The target was the Cu(I)-responsive transcriptional regulator from Gammaproteobacteria.

Target sequence: MTTISDAASQLGVSPHTLRYYEKIKLIPPVAKSAAGRRNYSNNDIVHIQFIKRAQRMQFTLDEIKLLLDLDRSNAAPKPPARALVAEKLTAIEENLQELKQLKRDLTQMLDACVQSSESEVCPIIEGLKHAPSKEKSNDQTHN

Starting nanobody, numbered sequentially along the chain: QVQLQESGGGLVQPGGSLRLSCAASGTTIRNRNLGWYRQAPGKERELVASIFFDGHTEYAESVEGRFTISRDNVKNTLYLQMNSLKPEDTAMYYCRDEFYDSWGQGTQVTVSS

Backbone model:
């Protein structure tokens, strides 16, 4: 069994973070000893590791709560978990396609500049002057 | 390879303001628990301000009302706006993403009286 200081050190987070997770009900209330100190169980540690891994994969707070609720309920969690991941993958794929297009455009401009003579107009400068009209992009950010 | 690079420190008079920046590379700061820490000579490093992955912020009592932590997910940068600076705010300031177990070189803030 593990104190808040030991748990924070083991998990690579601050004690502040652990108290905050309990406050917002991201983890269930941590058991307290007879002296009133928090005593983190192995299951508490596993739940916090789950949260940390999900954050690394860019799941939002609401998405992490959904995944934790699915784990707790045990009522057919695979379909809704699959749907959540599929949505995230779709968004990632859209961003990748946009970055691939940007890379292709910049590569073409650079190659044209490298192939041009010193007396020719700079393709990089000219390409930037004539930005494509009516962009396909939306106001949505890629992040 | 993930890096956090602090900047924006300097020498300032009491009552002045500074804005510290912490640029991240090799990772995104979106959905991260981030913090600013400081260490004065001969003192232990202390937490000054936190921003949690859901956007909630917390501050040490000594800086409450004077400092503001914020993040810009587009620029991938964490900020600390420091107003009404006092000589006791003099320290080396560090940013930290809780996922990483290393500290950068920090940025020096000196408030001369």
């Amino acid at each position: 069994m593990t104190t808040i200081s030991d748990a924070a050190s083991q998990l690579g987070v601050s004690p502040h973070t652990l108290r905050y997770y309990e406050k917002i009900k991201l983890i269930p209330p941590v058991a307290k000893s007879a002296a009133g100190r928090r005593n983190y169980s192995n299951n508490d540690i596993v739940h916090i590791q789950f949260i940390k891994r999900a954050q690394r994969m860019q799941f939002t707070l609401d998405e992490i709560k959904l995944l934790l609720d699915l784990d707790r309920s045990n009522a057919a969690p695979k379909p809704p978990a699959r749907a959540l991941v599929a949505e995230k993958l779709t968004a990632i794929e859209e961003n990748l396609q946009e970055l691939k297009q940007l890379k292709r455009d910049l590569t073409q401009m650079l190659d044209a500049c490298v192939q041009s003579s010193e007396s020719e107009v700079c393709p990089i400068i000219e390409g930037l002057k004539h930005a494509p009209s009516k962009e396909k992009s939306n106001d949505q950010t890629h992040n | 390879q993930v890096q956090l690079q602090e900047s924006g420190g300097g020498l300032v008079q009491p009552g002045g303001s500074l804005r510290l920046s912490c640029a991240a590379s090799g990772t995104t700061i979106r959905n991260r628990n981030l913090g600013w820490y400081r260490q004065a000579p001969g003192k232990e490093r202390e937490l000054v301000a936190s921003i949690f992955f859901d956007g909630h912020t917390e501050y040490a009592e000594s800086v409450e009302g004077r400092f503001t932590i914020s993040r810009d997910n587009v620029k991938n940068t964490l900020y600390l706006q420091m107003n009404s600076l006092k000589p006791e705010d003099t320290a080396m300031y560090y940013c930290r993403d809780e996922f990483y177990d290393s500290w950068g070189q920090g940025t020096q803030v000196t408030v001369s009286s």

All structures and binding effects described here were predicted by computation, and none was measured.

## Mutant 1: D54W/H56S

In the binder's CDR2, Asp54 hydrogen-bonded to target Tyr20 and packed against it and Leu61, while His56 also rested on Tyr20. With D54W/H56S, predicted binding fell sharply. No reliable complex emerged, perhaps because both partners of Tyr20 changed at once. The starting design remained the template.

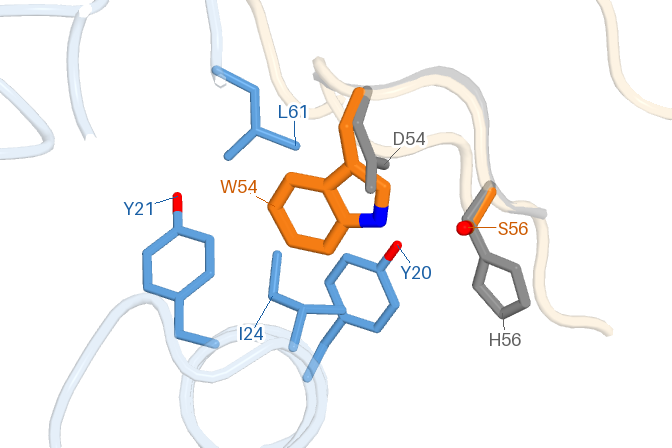
D54W/H56S overlaid on the template's pose near target Tyr20, Tyr21, Ile24 and Leu61, with old side chains gray, new ones orange and target residues blue. Dashes in these pictures mark polar contacts in a single prediction; the text goes by what most predictions agree on, which may be fewer bonds.

## Mutant 2: N31H/R32K/D54N

In CDR1, Asn31 hydrogen-bonded to the backbone of target Gln58, and Arg32 grazed target Gln55 and Gln58. Asp54 engaged target Tyr20. N31H/R32K/D54N was predicted to be a much weaker binder than the template, and its placement was uncertain. Asparagine preserves aspartate's size but not its charge, which may have mattered, although the CDR1 substitutions could equally have been responsible.

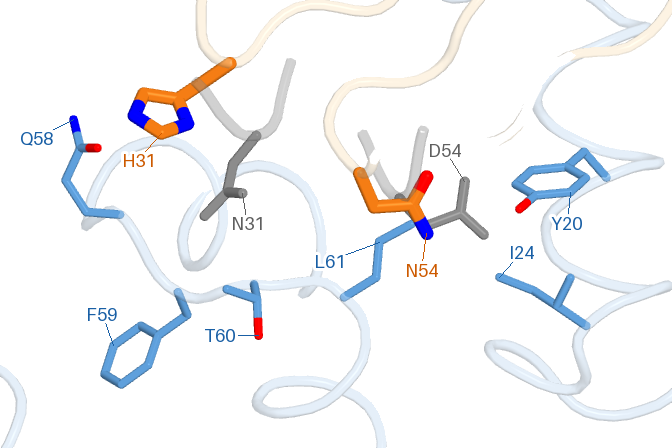
D54N and N31H beside target Tyr20, Gln58, Phe59 and Leu61.

## Mutant 3: F53L/D54V/F99S

Phe53, next to Asp54 in CDR2, lay against target Tyr21, Leu26, Gln55, Leu61 and Ile64. Phe99 in CDR3 packed against target Lys52 and Arg56. The modelled interaction suffered severely with F53L/D54V/F99S, and no dependable pose was found. Shrinking both aromatic residues while removing the hydrogen-bonding group at position 54 probably left too little to anchor the loops.

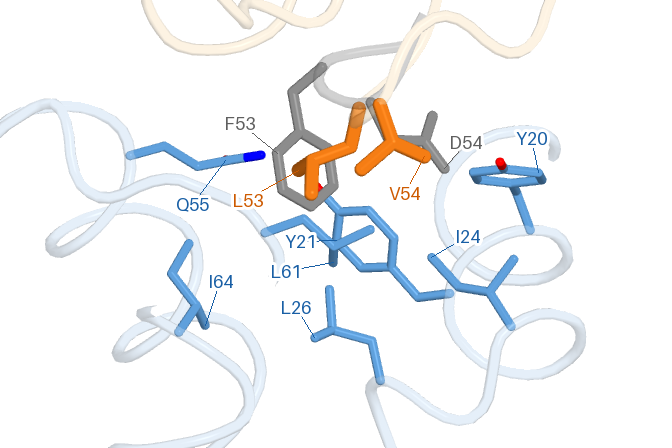
F53L and D54V overlaid on the template's pose near target Tyr20, Tyr21, Leu26, Leu61 and Ile64.

## Mutant 4: R30S/F99L

Arg30 in CDR1 only brushed target Gln58 and Asn143, whereas Phe99 leaned on the target's helical Lys52 and Arg56. The sequence containing R30S/F99L was predicted to bind more tightly and became the template.

Ser30 made no lasting contact. Leu99 packed against target Gln55 and Arg56, and its backbone hydrogen-bonded to Arg56. Binder Leu47 and Ser50 gained contacts with target Ser14 and His16, respectively, although Phe53 and Asp54 lost some packing. Leucine may fit these long polar side chains better than a rigid ring, but its contribution was not isolated.

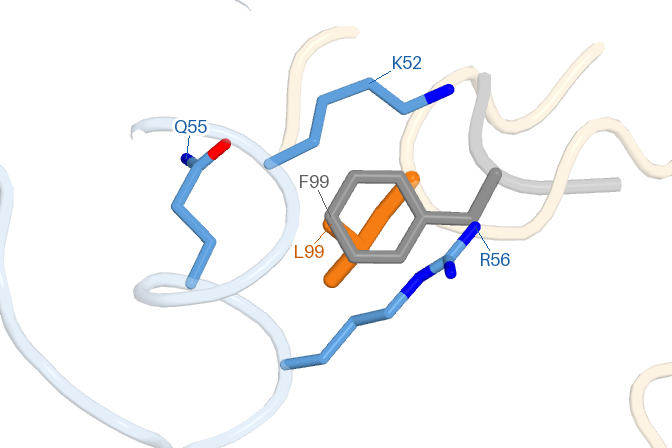
F99L beside target Lys52, Gln55 and Arg56.

## Mutant 5: N33D/D54F/L99F

Asn33 in CDR1 hydrogen-bonded to target Tyr21, Asp54 to target Tyr20, and the backbone of Leu99 to target Arg56. Predicted affinity after N33D/D54F/L99F was greatly reduced, with no credible docking. Altering the partners of both tyrosines was a plausible cause, compounded perhaps by the loss of Leu99.

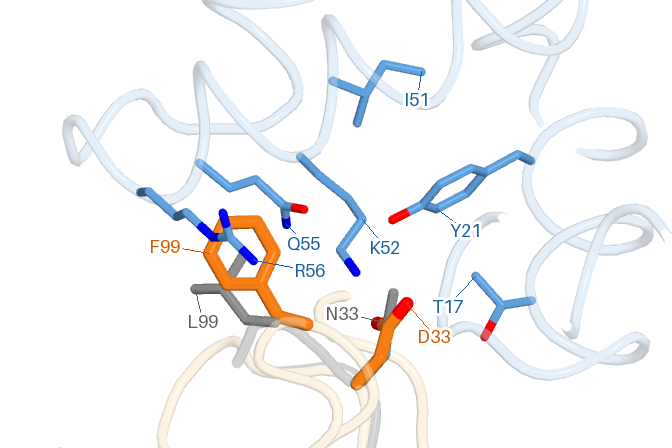
L99F and N33D overlaid on the template's pose near target Tyr21, Lys52, Gln55 and Arg56.

## Mutant 6: F52Y/D54P/R96Y

Phe52 in CDR2 covered target His16, Thr17 and Tyr20, with Asp54 also on Tyr20. Arg96 in CDR3 hydrogen-bonded to the backbone of target Gly12 and packed against that residue and Val13. Computed binding dropped steeply with F52Y/D54P/R96Y, and the complex could not be modelled confidently. Proline offers no side-chain hydrogen bond and may have distorted CDR2, while tyrosine lacks arginine's flexible reach.

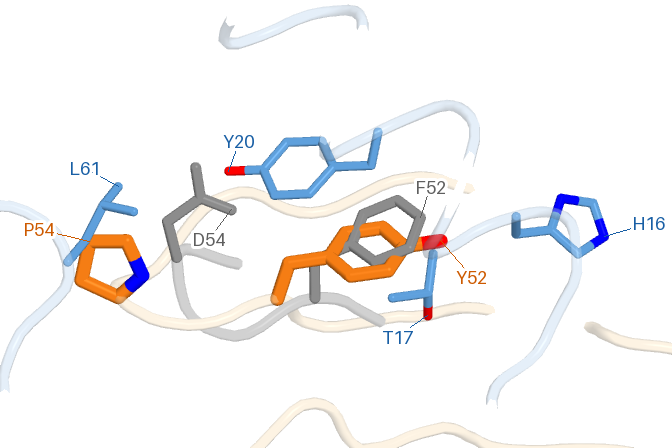
F52Y and D54P beside target His16, Thr17, Tyr20 and Leu61.

## Mutant 7: D54N/Y59M/E98D

Glu98 in CDR3 packed against target Val13 and hydrogen-bonded to Ser14, Thr17 and, through its own backbone, Lys52. In CDR2, Tyr59 skimmed target His16 and Asp54 bonded to target Tyr20. D54N/Y59M/E98D was predicted to be a far weaker binder, without a trustworthy pose. Aspartate may be too short to reproduce the bonds of Glu98, though D54N had also appeared in an earlier unfavorable mutant.

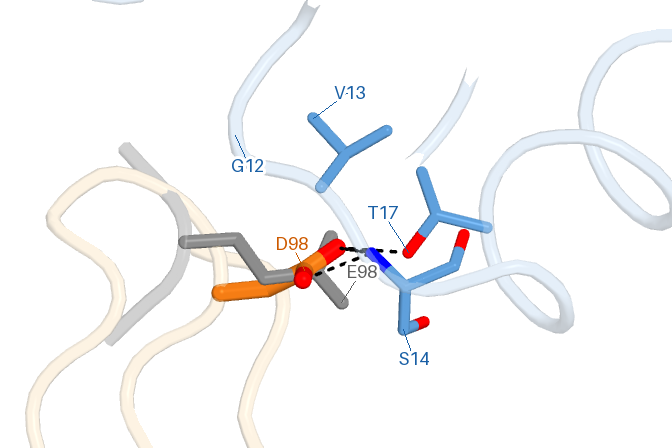
E98D beside target Gly12, Val13, Ser14 and Thr17.

## Mutant 8: F52T/Y59G/E98L

Phe52 and Glu98 both met target Thr17, the former by packing and the latter by hydrogen bonding, while Tyr59 was peripheral. The predicted interaction suffered heavily with F52T/Y59G/E98L, and the binder found no convincing position. Threonine offers much less surface than phenylalanine, and a leucine side chain cannot accept hydrogen bonds, so this end of the target helix probably lost both kinds of support.

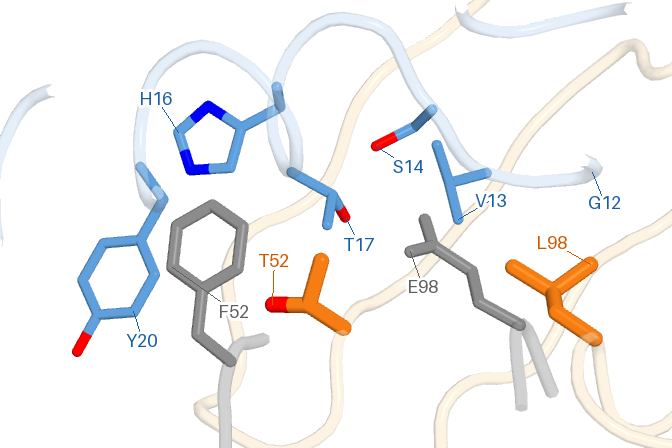
E98L and F52T beside target Val13, Ser14, His16, Thr17 and Tyr20.

## Mutant 9: F53Q/Y59S/Y100T

In this template, Phe53 packed against target Tyr20, Ile24 and Leu61. Tyr59 lay lightly on target His16, and Tyr100 in CDR3 rested on target Arg56. The F53Q/Y59S/Y100T sequence was expected to bind more tightly and was carried forward.

Gln53 hydrogen-bonded to target Gln55 and the Phe59 backbone, and packed against Gln55, Thr60 and Leu61. Ser59 remained marginal and Thr100 made no persistent contact. Asp54 regained target Leu61, while Arg96 and Glu98 each loosened somewhat. Glutamine may have exploited the polar rim of the hydrophobic patch, though no substitution could be credited alone.

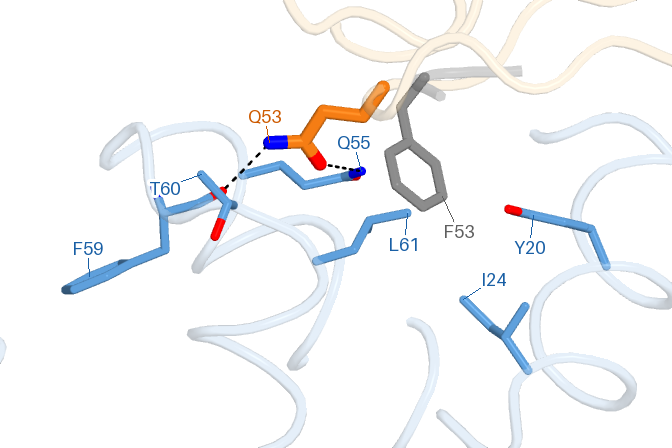
F53Q beside target Tyr20, Ile24, Gln55, Phe59, Thr60 and Leu61.

## Mutant 10: F52P/D54R/E58K

Within CDR2, Phe52 and Asp54 flanked target Tyr20, and Glu58 packed against target His16. Predicted affinity after F52P/D54R/E58K was drastically reduced, and no pose was reliable. Two charge reversals and a proline in place of an aromatic ring probably changed the loop too much for it to match the target helix.

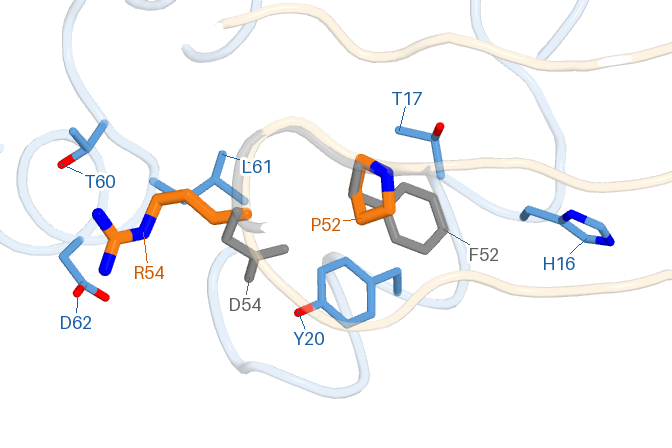
D54R and F52P overlaid on the template's pose near target His16, Thr17, Tyr20 and Leu61.

## Mutant 11: H56F/R96A

His56 packed against target Tyr20, and Arg96 hydrogen-bonded to the backbone of target Gly12. With H56F/R96A, modelled binding went far down, leaving the arrangement unresolved. Phenylalanine retains a ring but loses histidine's polarity, and alanine cannot reach the target loop as arginine did. Either change might have accounted for the result.

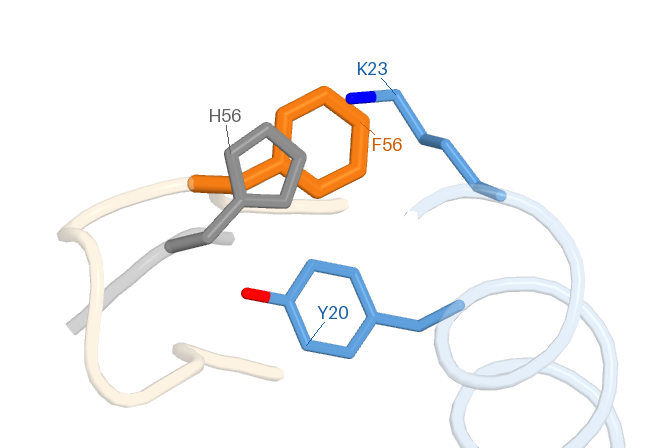
H56F beside target Tyr20 and Lys23.

## Mutant 12: R32S/Q53F/T100Y

Neither Arg32 nor Thr100 touched the target consistently, whereas Gln53 hydrogen-bonded to target Gln55 and the Phe59 backbone. R32S/Q53F/T100Y was predicted to be a stronger binder and became the template.

Phe53 settled against target Tyr21, Leu26, Gln55, Leu61 and Ile64, and Tyr100 returned to target Arg56. Ser32 only grazed target Gln55, but its neighbor Asn31 gained hydrogen bonds to Gln55 and the Phe59 backbone. Binder Leu47 lost target Ser14, and Ser50 lost target His16. Because two substitutions were reversions, this design differed from mutant 4 only by R32S and Y59S. A smaller residue at position 32 may have let CDR1 approach closely, with Asn31 taking over the polar role of Gln53.

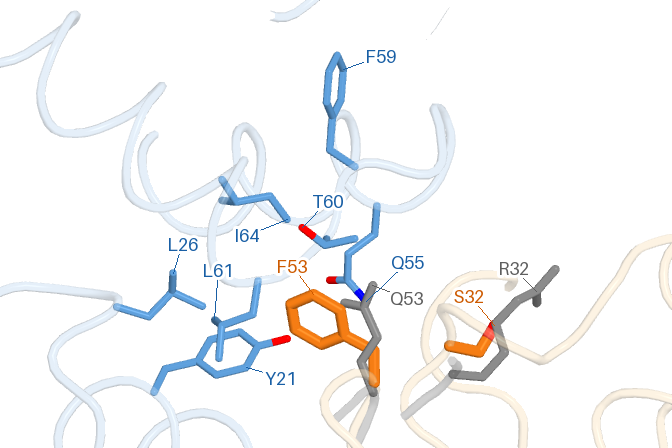
Q53F and R32S beside target Tyr21, Leu26, Gln55, Phe59, Leu61 and Ile64.

## Mutant 13: S30G/N31E/F52L

Ser30 lay at the edge of target Gln58, while Asn31 packed against it and hydrogen-bonded to target Gln55 and Phe59. Phe52 covered target Thr17 and Tyr20. The computed interaction suffered with S30G/N31E/F52L, and the template was retained.

Gly30 and Glu31 held no stable contacts, whereas Leu52 packed against target His16, Thr17 and Tyr20. Other CDR2 residues gained contacts with His16 and Tyr20, but Phe53 lost target Leu26 and Gln55, and Leu47 lost His16. Glutamate, unlike asparagine, has no amide to donate to backbone carbonyls, which may explain the disengagement of position 31.

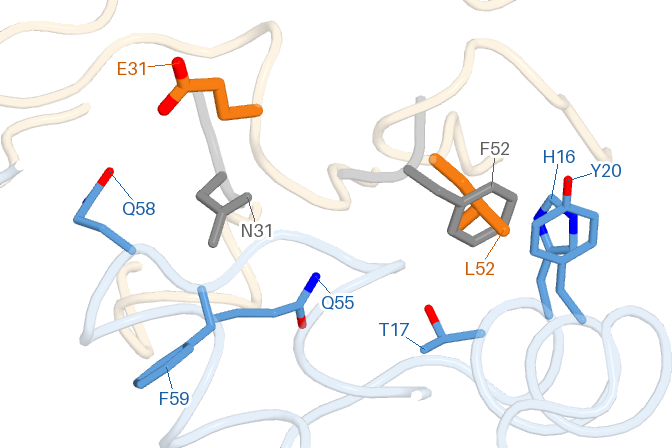
F52L and N31E beside target His16, Thr17, Tyr20, Gln55, Gln58 and Phe59.

## Mutant 14: S32R/F52Y/L99F

Ser32 brushed target Gln55, and Phe52 lay on target Thr17 and Tyr20. Leu99 packed against target Lys52, Gln55 and Arg56, with a backbone hydrogen bond to Arg56. The S32R/F52Y/L99F sequence was predicted to bind much more loosely.

Tyr52 kept the old contacts and added target His16, but Arg32 had no steady partner and Phe99 retained only packing on Arg56. Asn31 lost its backbone bond to Gln55, and Tyr100 left Arg56. The bulkier residues at 32 and 99 may have disturbed the fit around this target helix.

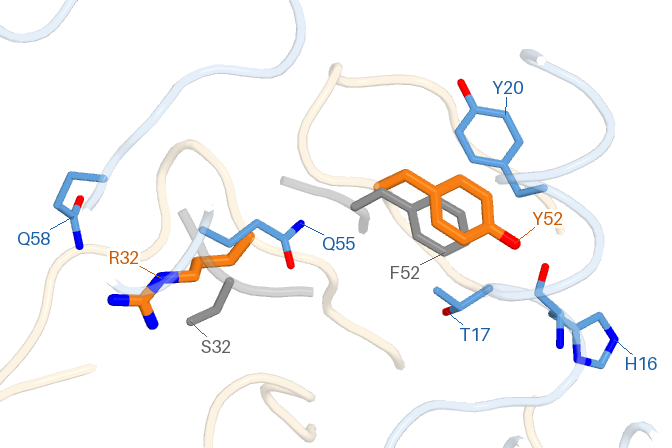
F52Y and S32R beside target His16, Thr17, Tyr20, Gln55 and Gln58.

## Mutant 15: N33K/F53K/Y100F

Asn33 hydrogen-bonded to target Tyr21, Phe53 occupied the adjoining hydrophobic patch, and Tyr100 rested on target Arg56. Expected affinity after N33K/F53K/Y100F was greatly reduced, with no well-defined complex. The patch had accommodated neutral glutamine, but burying a charged lysine would probably be costlier, and Lys33 may have been too long for its site.

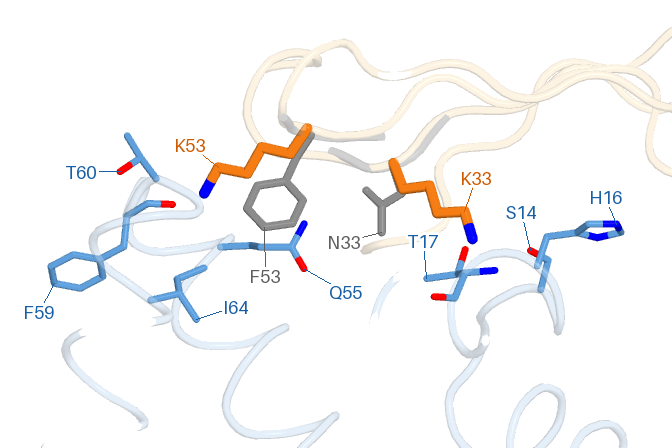
F53K and N33K overlaid on the template's pose near target Thr17, Gln55, Phe59 and Ile64.

## Mutant 16: E58H/L99W

Glu58 made only glancing contact with target His16 and Tyr20, while Leu99 sat against target Lys52, Gln55 and Arg56. Predicted binding declined steeply with E58H/L99W.

His58 packed against and hydrogen-bonded to target His16. Trp99 still touched Gln55 and Arg56 but lost Lys52 and the backbone bond to Arg56, and Asn31 again lost its backbone bond to Gln55. The resemblance to mutant 14 suggested that a large ring at position 99 fitted poorly.

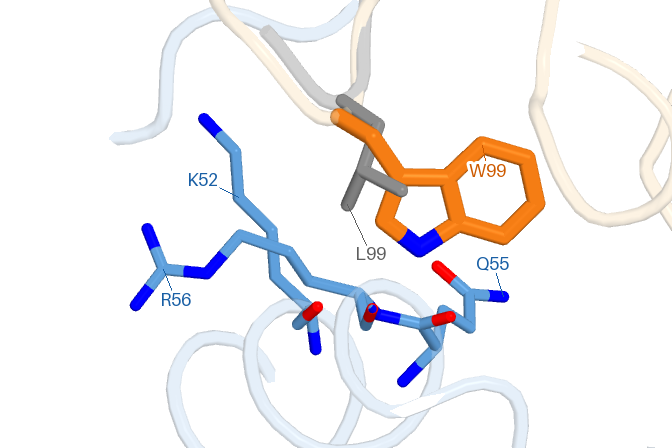
L99W beside target Lys52, Gln55 and Arg56.

## Mutant 17: S32N/F53Y/L99Y

Ser32, Phe53 and Leu99 all bordered target Gln55, with Phe53 extending to target Leu26, Leu61 and Ile64. S32N/F53Y/L99Y was predicted to be a far weaker binder than the template, and its pose was uncertain. Enlarging all three residues may have crowded Gln55 and pushed a hydroxyl into nonpolar surroundings.

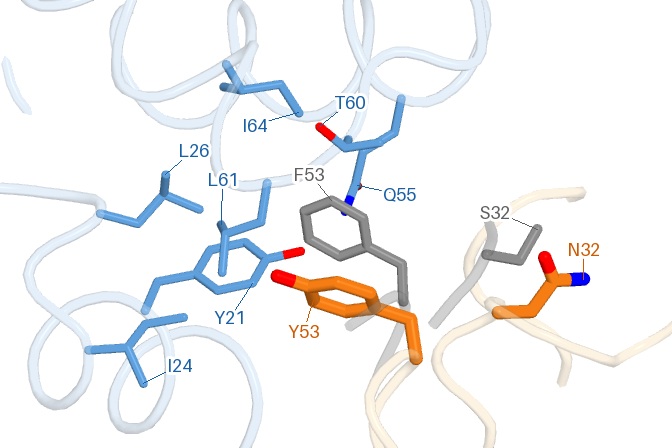
F53Y and S32N beside target Tyr21, Leu26, Gln55, Leu61 and Ile64.

## What the predictions favored

The best design was mutant 12, which carried R30S/R32S/Y59S/F99L relative to the start. It had a confidently modelled interface and was predicted to bind far better than the starting nanobody.

Final sequence: QVQLQESGGGLVQPGGSLRLSCAASGTTISNSNLGWYRQAPGKERELVASIFFDGHTESAESVEGRFTISRDNVKNTLYLQMNSLKPEDTAMYYCRDELYDSWGQGTQVTVSS

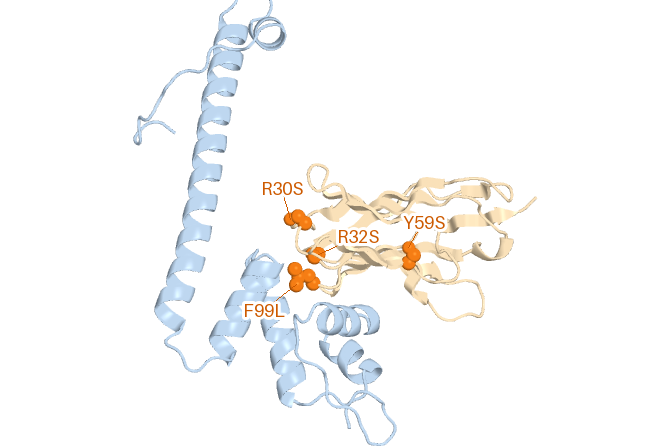
The final complex, with the target pale blue, the binder pale orange and side chains that differ from the start as orange spheres.

Since every mutant combined substitutions, preferences at individual positions remained inferences. The predictions favored Phe53 on the hydrophobic patch formed by target Tyr21, Leu26, Leu61 and Ile64, with glutamine a workable alternative at its rim. Around target Tyr20, they favored nonpolar Phe52, the ring of His56 and the short carboxylate of Asp54. Every mutant that replaced Asp54 lost its confident pose.

The favored polar anchors were the amides of Asn31, against target Gln55 and the Phe59 backbone, and Asn33, against target Tyr21. The long, charged Arg96 and Glu98 reached the target's Gly12 to Thr17 segment. Medium-sized, aliphatic Leu99 suited target Lys52, Gln55 and Arg56, with Tyr100 alongside, and small serines suited the peripheral binder positions 30, 32 and 59.

The predictions argued against aromatic rings at binder position 99, bulk at 32, charge at 31, 33 or 53, proline in CDR2, and any loss of the hydrogen-bonding side chains at 54, 96 and 98.